Mutating an antibody Fv against a DUF6314 protein

The target is a DUF6314 domain-containing protein from Saccharospirillum: MFELNATELLNYFRGQWRLQREVSDQPAMMGIAEFTDNAVHKYQLDYLEKLSWPGPSGQAIHAQRAYTYRRTDSGLTIDFADGVSAGELFLAFDFTRAHELISHHLCIADHYDGHFVFHSADRFELSFQVVGPHKDYQITTLFDR

The starting Fv, numbered sequentially along each chain, is: VH: QVQLQESGAEVMKPGASVKISCKATGYLSDFDDIEWVKQRPGHGLEWIGEIDILTLRTYYNEKFKGKATFTADTSSNTAYMQLSSLTSEDSAVYYCARRTPYNVYWGQGTTLTVSS VL: DIELTQSPATLSVTPGDSVSLSCRASQSVGSWLHWYQQKSHESPRLLIKYVSELLSGIPSRFSGSGSGTDFTLSINSVETEDFGMYFCQQTNSAPFTFGGGTKLEIK

A model of the two together, with the target as the first chain:
């Protein structure tokens, strides 16, 4: 079993990862994610992902998403770093039990349950279960390097 | 700062169709929904429905099924609502709203007038 | 559809007064009840989510309470910028209905 504690998180994430994202019943999205050091904030990584997937006409669609990963005394917070929610807290994780982490987050109409699984030094997953009045699907992103 | 920009006011004849756009500033998040809301004097706010940006699945208030159709173009960060077979009852202000994990941001509204 | 009934329809007050606005649901919505403000010629703005959680930037004179079917928005010492329409909305089940609104106006 691969284990991380809070002090190891930034070193673990730092660098470039290949990602594959699956949403229930949808074609996989493929891309590259990069965690880079922030020049001002020492306990922070700037996260940027670039994704592509096939569009309705068969052309490749590209997207970027940015988050801020910030180490806390006992774990990790992830903030939105782009769009209208930039700067808002998205997820908070407590790494005092580092095997498997669950962050429960309520959206206005839906529940978002985030879940990290660390497989090895070079592989981890981040998944979300999205449940609401008319939603019930899972988003799973596999990161490897 | 403007978060959502809707298309401008429309004056239409009965029986026509209209397509209202809702352009987001920056990238739409995988966790955003774009909602559509109708407001008429004396009728308050009516939820028309929403489109899930990640899945592009649409959900309609039964009252508006067949009247409203939602689409989105994620490459341009723009959502659309088409209203068909317009009648005077469709005269209203139409808002798009971006529901994020933490907040709901509204466009400025699009005034639709349906007259002979 | 879940019907939300707001009362009173209109509140006429002087700045400095404290007020309470009622929202009653036709069936339980748990904590999935939110409050919006709409000033004249403006879009709605979310004030409170989940009954009592204030959004960032919303003055602390606003508060929400209630559960199940009965909910209250309170404004402690109304200020001139508070006049306008107030709507509740439920997101417990689709369609995500709004209340008919309460107009807060100067006496």
């Amino acid at each position: 079993m691969f284990e991380l504690n809070a002090t190891e998180l930034l070193n673990y994430f730092r660098g470039q990862w290949r990602l594959q994202r699956e949403v229930s019943d949808q074609p996989a999205m493929m891309g590259i994610a990069e965690f880079t050091d922030n020049a001002v904030h020492k306990y922070q990584l700037d996260y940027l992902e670039k994704l592509s997937w096939p569009g309705p006409s068969g052309q490749a669609i590209h997207a970027q998403r940015a988050y801020t990963y910030r180490r806390t005394d006992s774990g990790l917070t992830i903030d939105f770093a782009d769009g209208v929610s930039a700067g808002e807290l998205f997820l908070a994780f407590d790494f005092t039990r580092a095997h498997e982490l669950i962050s429960h987050h309520l959206c206005i109409a839906d529940h978002y349950d985030g879940h990290f699984v660390f497989h090895s030094a070079d592989r981890f997953e981040l998944s979300f279960q999205v449940v609401g009045p008319h939603k019930d699907y899972q988003i799973t992103t596999l990161f490897d390097r | 700062q403007v978060q959502l920009q809707e298309s401008g006011a429309e004056v239409m004849k009965p029986g026509a169709s209209v397509k209202i756009s809702c352009k987001a500033t920056g990238y739409l998040s995988d966790f955003d929904d774009i909602e559509w809301v109708k407001q008429r004097p004396g009728h308050g706010l009516e939820w028309i429905g929403e489109i899930d940006i990640l899945t592009l699945r649409t959900y309609y208030n039964e009252k508006f099924k067949g009247k409203a159709t939602f689409t989105a173009d994620t490459s341009s960060n723009t959502a659309y609502m088409q209203l068909s077979s317009l009648t005077s009852e469709d005269s209203a202000v139409y808002y798009c709203a971006r529901r994020t994990p933490y907040n709901v941001y509204w466009g400025q509204g699009t005034t639709l007038t349906v007259s002979s | 559809d879940i019907e939300l009934t707001q009362s009173p329809a209109t509140l006429s007050v002087t700045p400095g007064d404290s007020v309470s606005l009622s929202c009653r649901a036709s069936q339980s919505v748990g904590s999935w009840l939110h409050w919006y403000q709409q000033k004249s010629h403006e879009s709605p703005r979310l004030l409170i989510k989940y009954v009592s959680e204030l959004l960032s930037g919303i003055p602390s004179r606003f508060s929400g309470s209630g559960s199940g079917t009965d909910f209250t928005l309170s404004i402690n010492s109304v200020e001139t910028e508070d006049f306008g329409m107030y709507f509740c909305q439920q997101t417990n089940s689709a369609p995500f209905t709004f209340g008919g609104g309460t107009k807060l106006e100067i006496k």

All structures and outcomes here are computed predictions that have not been verified by measurement.

Which way does binding move with heavy Thr55→Asn in CDR-H2? The starting design, our first template, has no reliable placement on the target, so the threonine's partners are unknown. Predicted binding moves downward. With an amide in place of the hydroxyl, the antibody still finds no clear position.

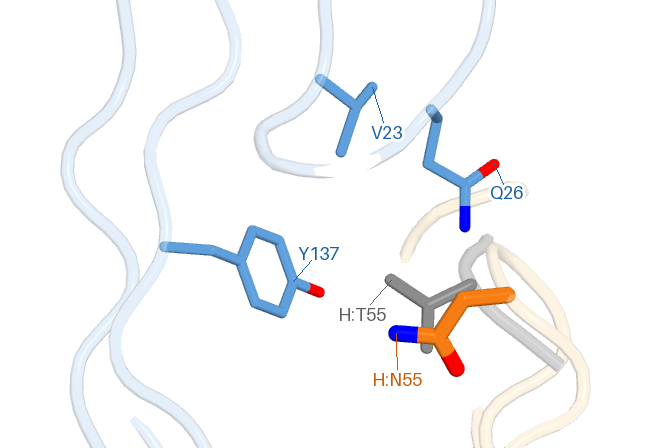
Heavy Thr55→Asn, with the old side chain in gray, the new one in orange, and target Val23, Gln26 and Tyr137 in blue. Only one of the repeated predictions is pictured each time, with dashes for its possible hydrogen bonds; the discussion ignores those that don't recur across predictions.

Is the interaction reinforced by heavy Arg98→Lys in CDR-H3? No, it is predicted to be undermined. Lysine keeps the positive charge, but the placement is too uncertain to suggest a reason.

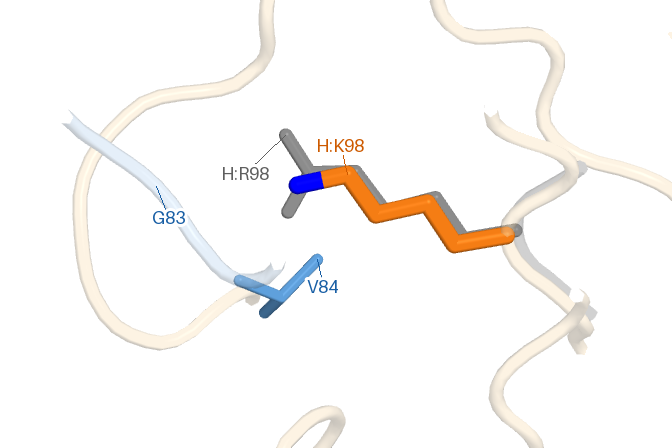
Heavy Arg98→Lys with target Gly83 and Val84.

Would heavy Phe31→Asn, which trades an aromatic ring in CDR-H1 for a small amide, be worth keeping? No, modelled binding declines, and there are no trustworthy contacts to interpret.

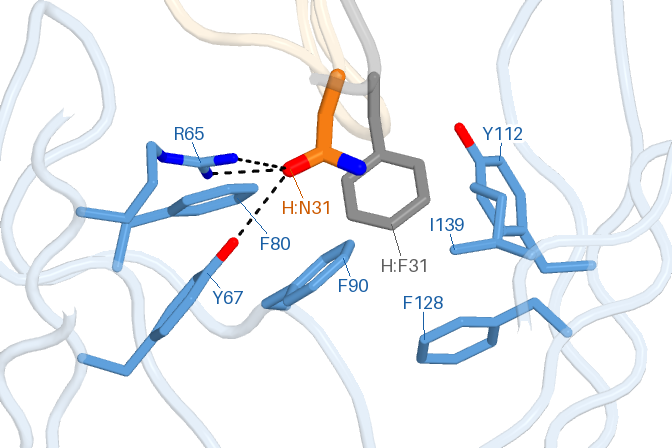
Heavy Phe31→Asn with target residues including Tyr67, Phe90 and Tyr112.

Does heavy Asp33→Glu, also in CDR-H1, disrupt association with the target? Yes, predicted association weakens. The acid is now one carbon longer, and the complex remains ill defined.

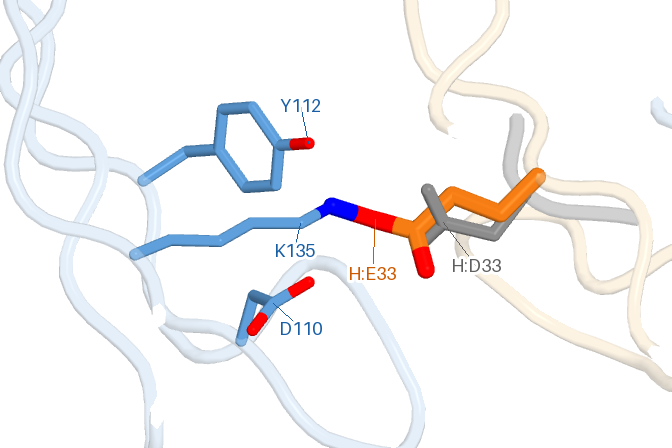
Heavy Asp33→Glu with target Asp110, Tyr112 and Lys135.

Does heavy Phe31→Leu, which stays hydrophobic but drops the ring, reduce binding? Yes, computed binding falls, again without a dependable structure to explain it.

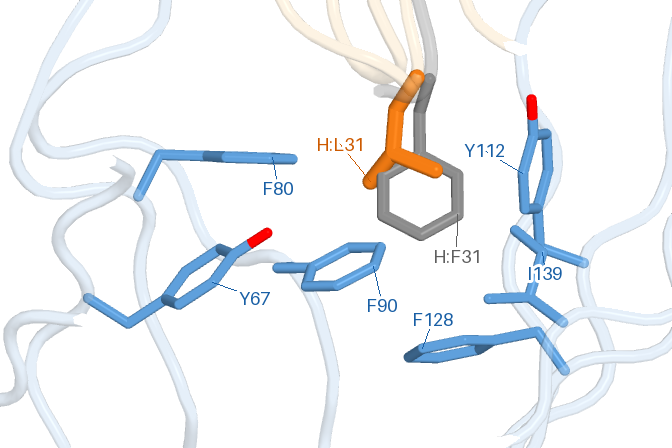
Heavy Phe31→Leu with target residues including Phe80, Phe90 and Tyr112.

Which way does binding go with heavy Thr55→Gln? Downward, in the prediction. The longer amide fails to settle the placement, just as asparagine does, and the starting design remains the template.

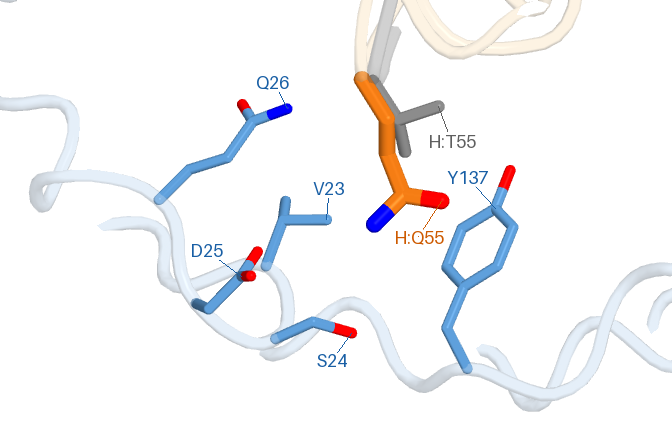
Heavy Thr55→Gln with target Val23 through Gln26 and Tyr137.

Is the interaction reinforced by pairing heavy Leu28→Phe in CDR-H1 with heavy Tyr102→His in CDR-H3? Yes, it is predicted to strengthen, and this mutant becomes the template.

The antibody now takes up a defined position. Heavy Phe28 hydrogen-bonds through its backbone to target Arg65, while heavy His102 rests against target Phe80 and Glu88 and hydrogen-bonds to the backbone of target Leu89. A compact, polar ring may suit that partly aromatic, partly polar surface, but the mutations arrive together, so neither can claim the gain.

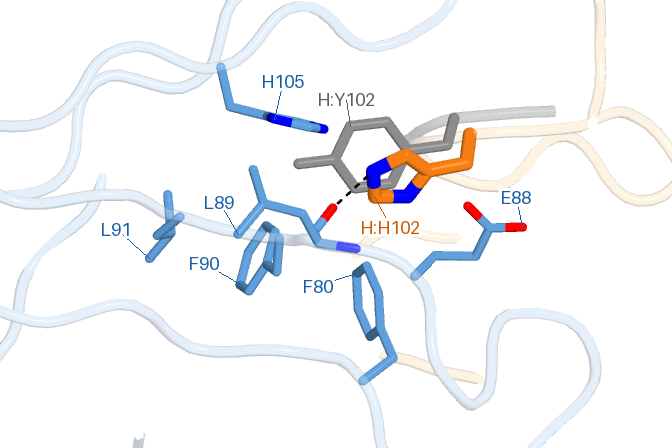
Heavy Tyr102→His with target residues including Phe80, Glu88 and Leu89.

Would heavy Asp52→Phe in CDR-H2 be worth adopting? The aspartate lies against target Lys135 and Tyr137, making a salt bridge to the first and a hydrogen bond to the second. No, predicted binding declines, and the defined placement is lost. The likely cause is that phenylalanine can make neither bond and adds bulk at a polar site.

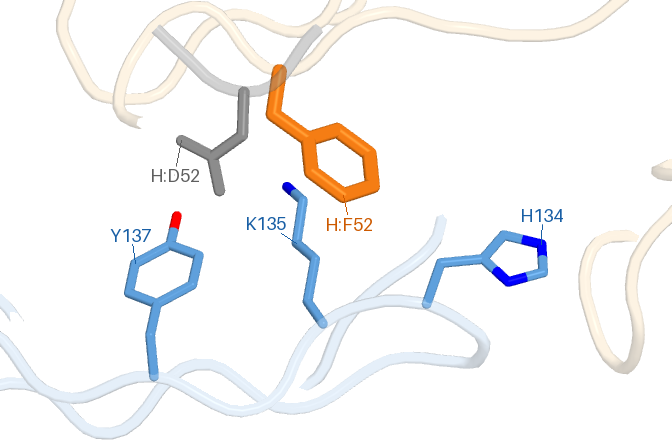
Heavy Asp52→Phe with target His134, Lys135 and Tyr137.

Do heavy Ser29→Asn and Pro101→Asn together disrupt association? The serine, in CDR-H1, only grazes target Arg65 and Phe80, while the proline, in CDR-H3, leans on that same Phe80. No, modelled association is about the same, and the template stays.

Both asparagines contact target Phe80, and heavy Asn101 also reaches target His105 and Cys107. However, heavy Thr100 loses its hydrogen bond to target Ser85, so the gains and losses may cancel.

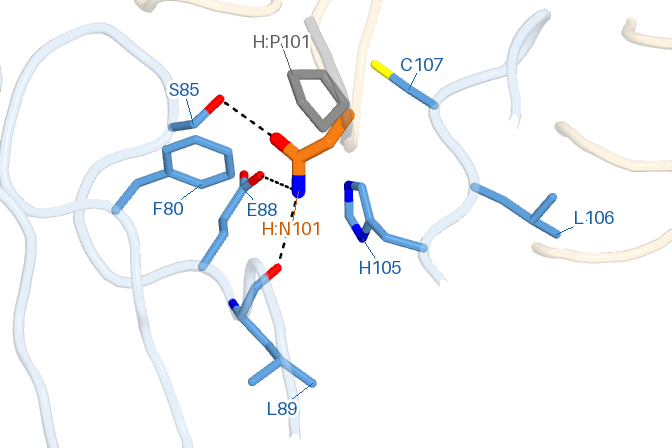
Heavy Pro101→Asn with target residues including Phe80, His105 and Cys107.

Does heavy Phe31→Leu reduce binding in the current template? Here the ring nestles among target Phe90, Tyr112, Phe128 and Ile139. Yes, predicted binding drops sharply, and the antibody can no longer be placed reliably. Leucine's branched shape may fit this largely aromatic patch poorly, even though it is hydrophobic.

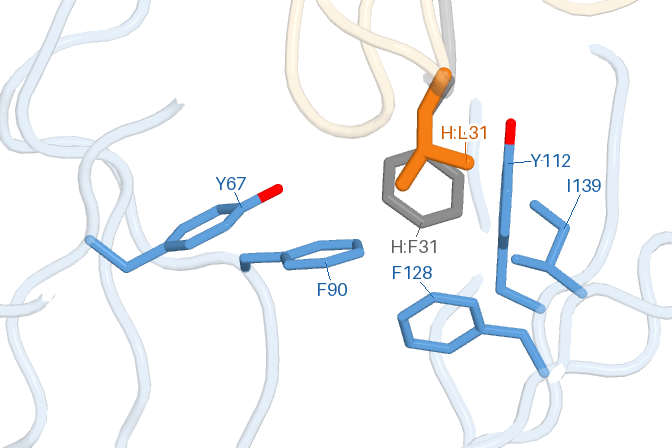
Heavy Phe31→Leu with target Tyr67, Phe90, Tyr112, Phe128 and Ile139.

Which way does binding move with heavy Tyr27→Asp and Phe28→Leu in CDR-H1? The tyrosine lies along target Ala63 and Gln64, and the phenylalanine's backbone bonds to target Arg65. Predicted binding stays roughly flat, so neither mutation is carried forward.

Heavy Asp27 exchanges the tyrosine's packing for a salt bridge to target Arg65, while the bond from heavy Thr100 to target Ser85 disappears, perhaps making an even trade. Heavy Leu28 keeps the backbone hydrogen bond, which apparently does not need the ring.

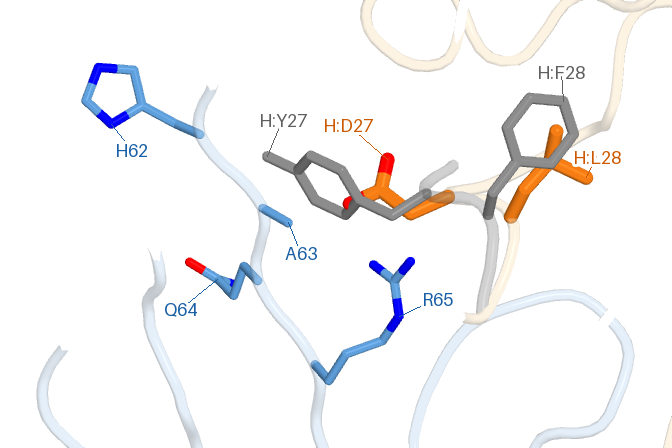
Heavy Tyr27→Asp and Phe28→Leu with target His62 through Arg65.

Is the interaction reinforced by heavy Tyr59→Phe in CDR-H2? The tyrosine sits against target His134 and Lys135 and hydrogen-bonds to the histidine's backbone. No, the interaction is expected to weaken. Phenylalanine still touches target His134 but loses the hydrogen bond and the lysine contact, suggesting that the hydroxyl helps anchor the ring.

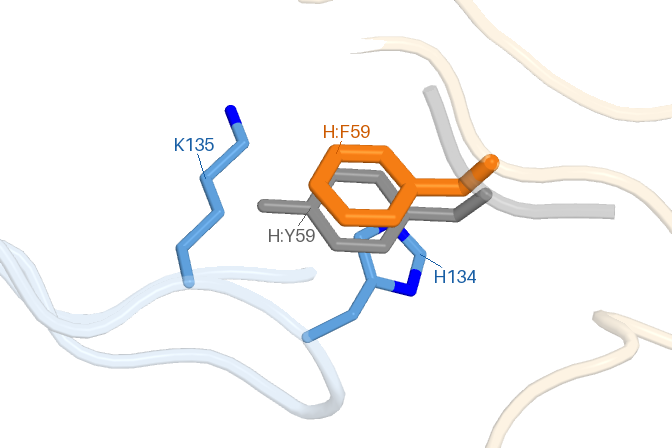
Heavy Tyr59→Phe with target His134 and Lys135.

Would light Ala94→Gly in CDR-L3 be worth keeping? The alanine just brushes target Pro133 and His134. Yes, predicted binding improves, and the mutant becomes the template.

Glycine touches the same pair just as lightly, and the differences appear elsewhere. Light His34 gains a hydrogen bond to the backbone of target Ile108, light Tyr50 meets target Cys107, and heavy Arg99 is no longer close to the like charge of target Lys135. Glycine's flexibility may let the surrounding loops settle more comfortably.

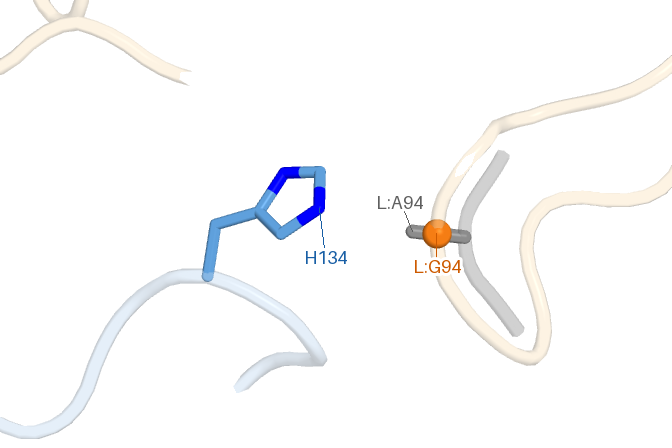
Light Ala94→Gly with target His134.

Does heavy Phe31→Ser disrupt association? It removes the ring that contacts target Phe90, Tyr112, Phe128 and Ile139. No, association is predicted to improve, and the serine is kept.

Serine retains only the contacts with target Phe90 and Tyr112. Elsewhere, heavy Gln1 reaches target Val84, heavy Gln3 hydrogen-bonds to target Ser85, and heavy Tyr27 meets target Ala66. Packing is lost between heavy Arg99 and target Ala109, heavy Tyr105 and target Val84, and light Tyr50 and target Cys107. A very small side chain may let the antibody reseat in a way that leucine and asparagine do not. Those are tested in earlier templates, though, and the local contacts alone do not explain the gain.

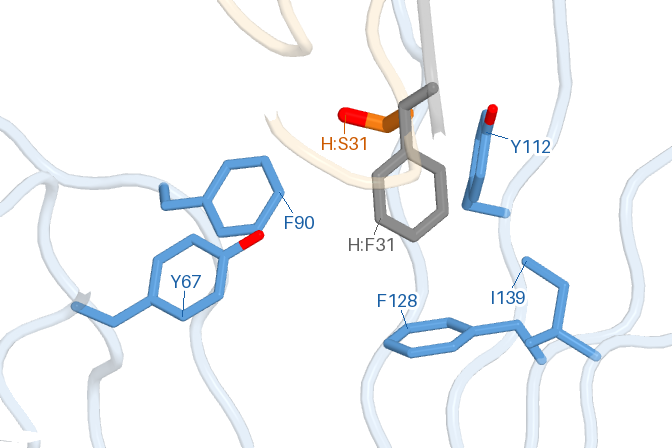
Heavy Phe31→Ser with target Tyr67, Phe90, Tyr112, Phe128 and Ile139.

The best design combines heavy Leu28→Phe, Phe31→Ser and Tyr102→His with light Ala94→Gly. It is predicted to bind far better than the start, with moderate confidence in the modelled interface.

Its sequence is: VH: QVQLQESGAEVMKPGASVKISCKATGYFSDSDDIEWVKQRPGHGLEWIGEIDILTLRTYYNEKFKGKATFTADTSSNTAYMQLSSLTSEDSAVYYCARRTPHNVYWGQGTTLTVSS VL: DIELTQSPATLSVTPGDSVSLSCRASQSVGSWLHWYQQKSHESPRLLIKYVSELLSGIPSRFSGSGSGTDFTLSINSVETEDFGMYFCQQTNSGPFTFGGGTKLEIK

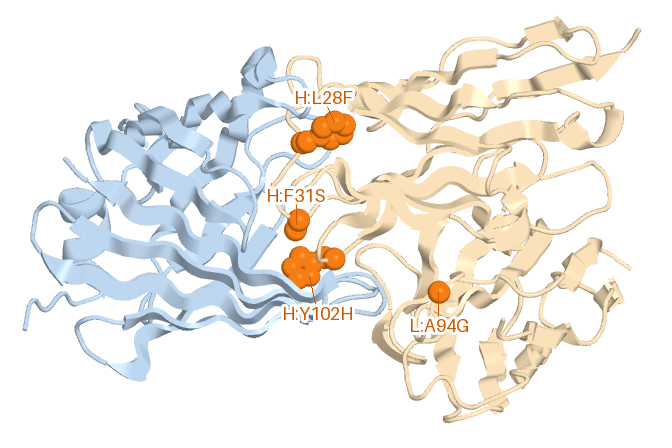
The whole complex, with the target in pale blue, the antibody in pale orange and the side chains that differ from the start as orange spheres.

What does this target want from a binder? Around target His134, Lys135 and Tyr137, the predictions favor specific polar partners: an acid at heavy 52 and a tyrosine, hydroxyl included, at heavy 59. Near target Phe90, they favor a small serine at heavy 31 and histidine at heavy 102, which in the best design hydrogen-bonds to that phenylalanine's backbone. The histidine's benefit is never isolated from that of heavy Phe28.

The light chain gathers Trp32, His34, Tyr50 and Thr91 around target Ile108, combining packing with hydrogen bonds to the target backbone. Heavy Asp30 pairs with target Arg21 and Arg65, and heavy Arg57 with target Asp25. These modelled contacts go untested by mutation, whereas glycine at light 94 is directly favored over alanine.

The predictions argue against phenylalanine at heavy 52 or 59, and especially leucine at heavy 31. More tentatively, since those mutants lack reliable structures, they also disfavor asparagine at heavy 31, glutamate at heavy 33, either amide at heavy 55 and lysine at heavy 98.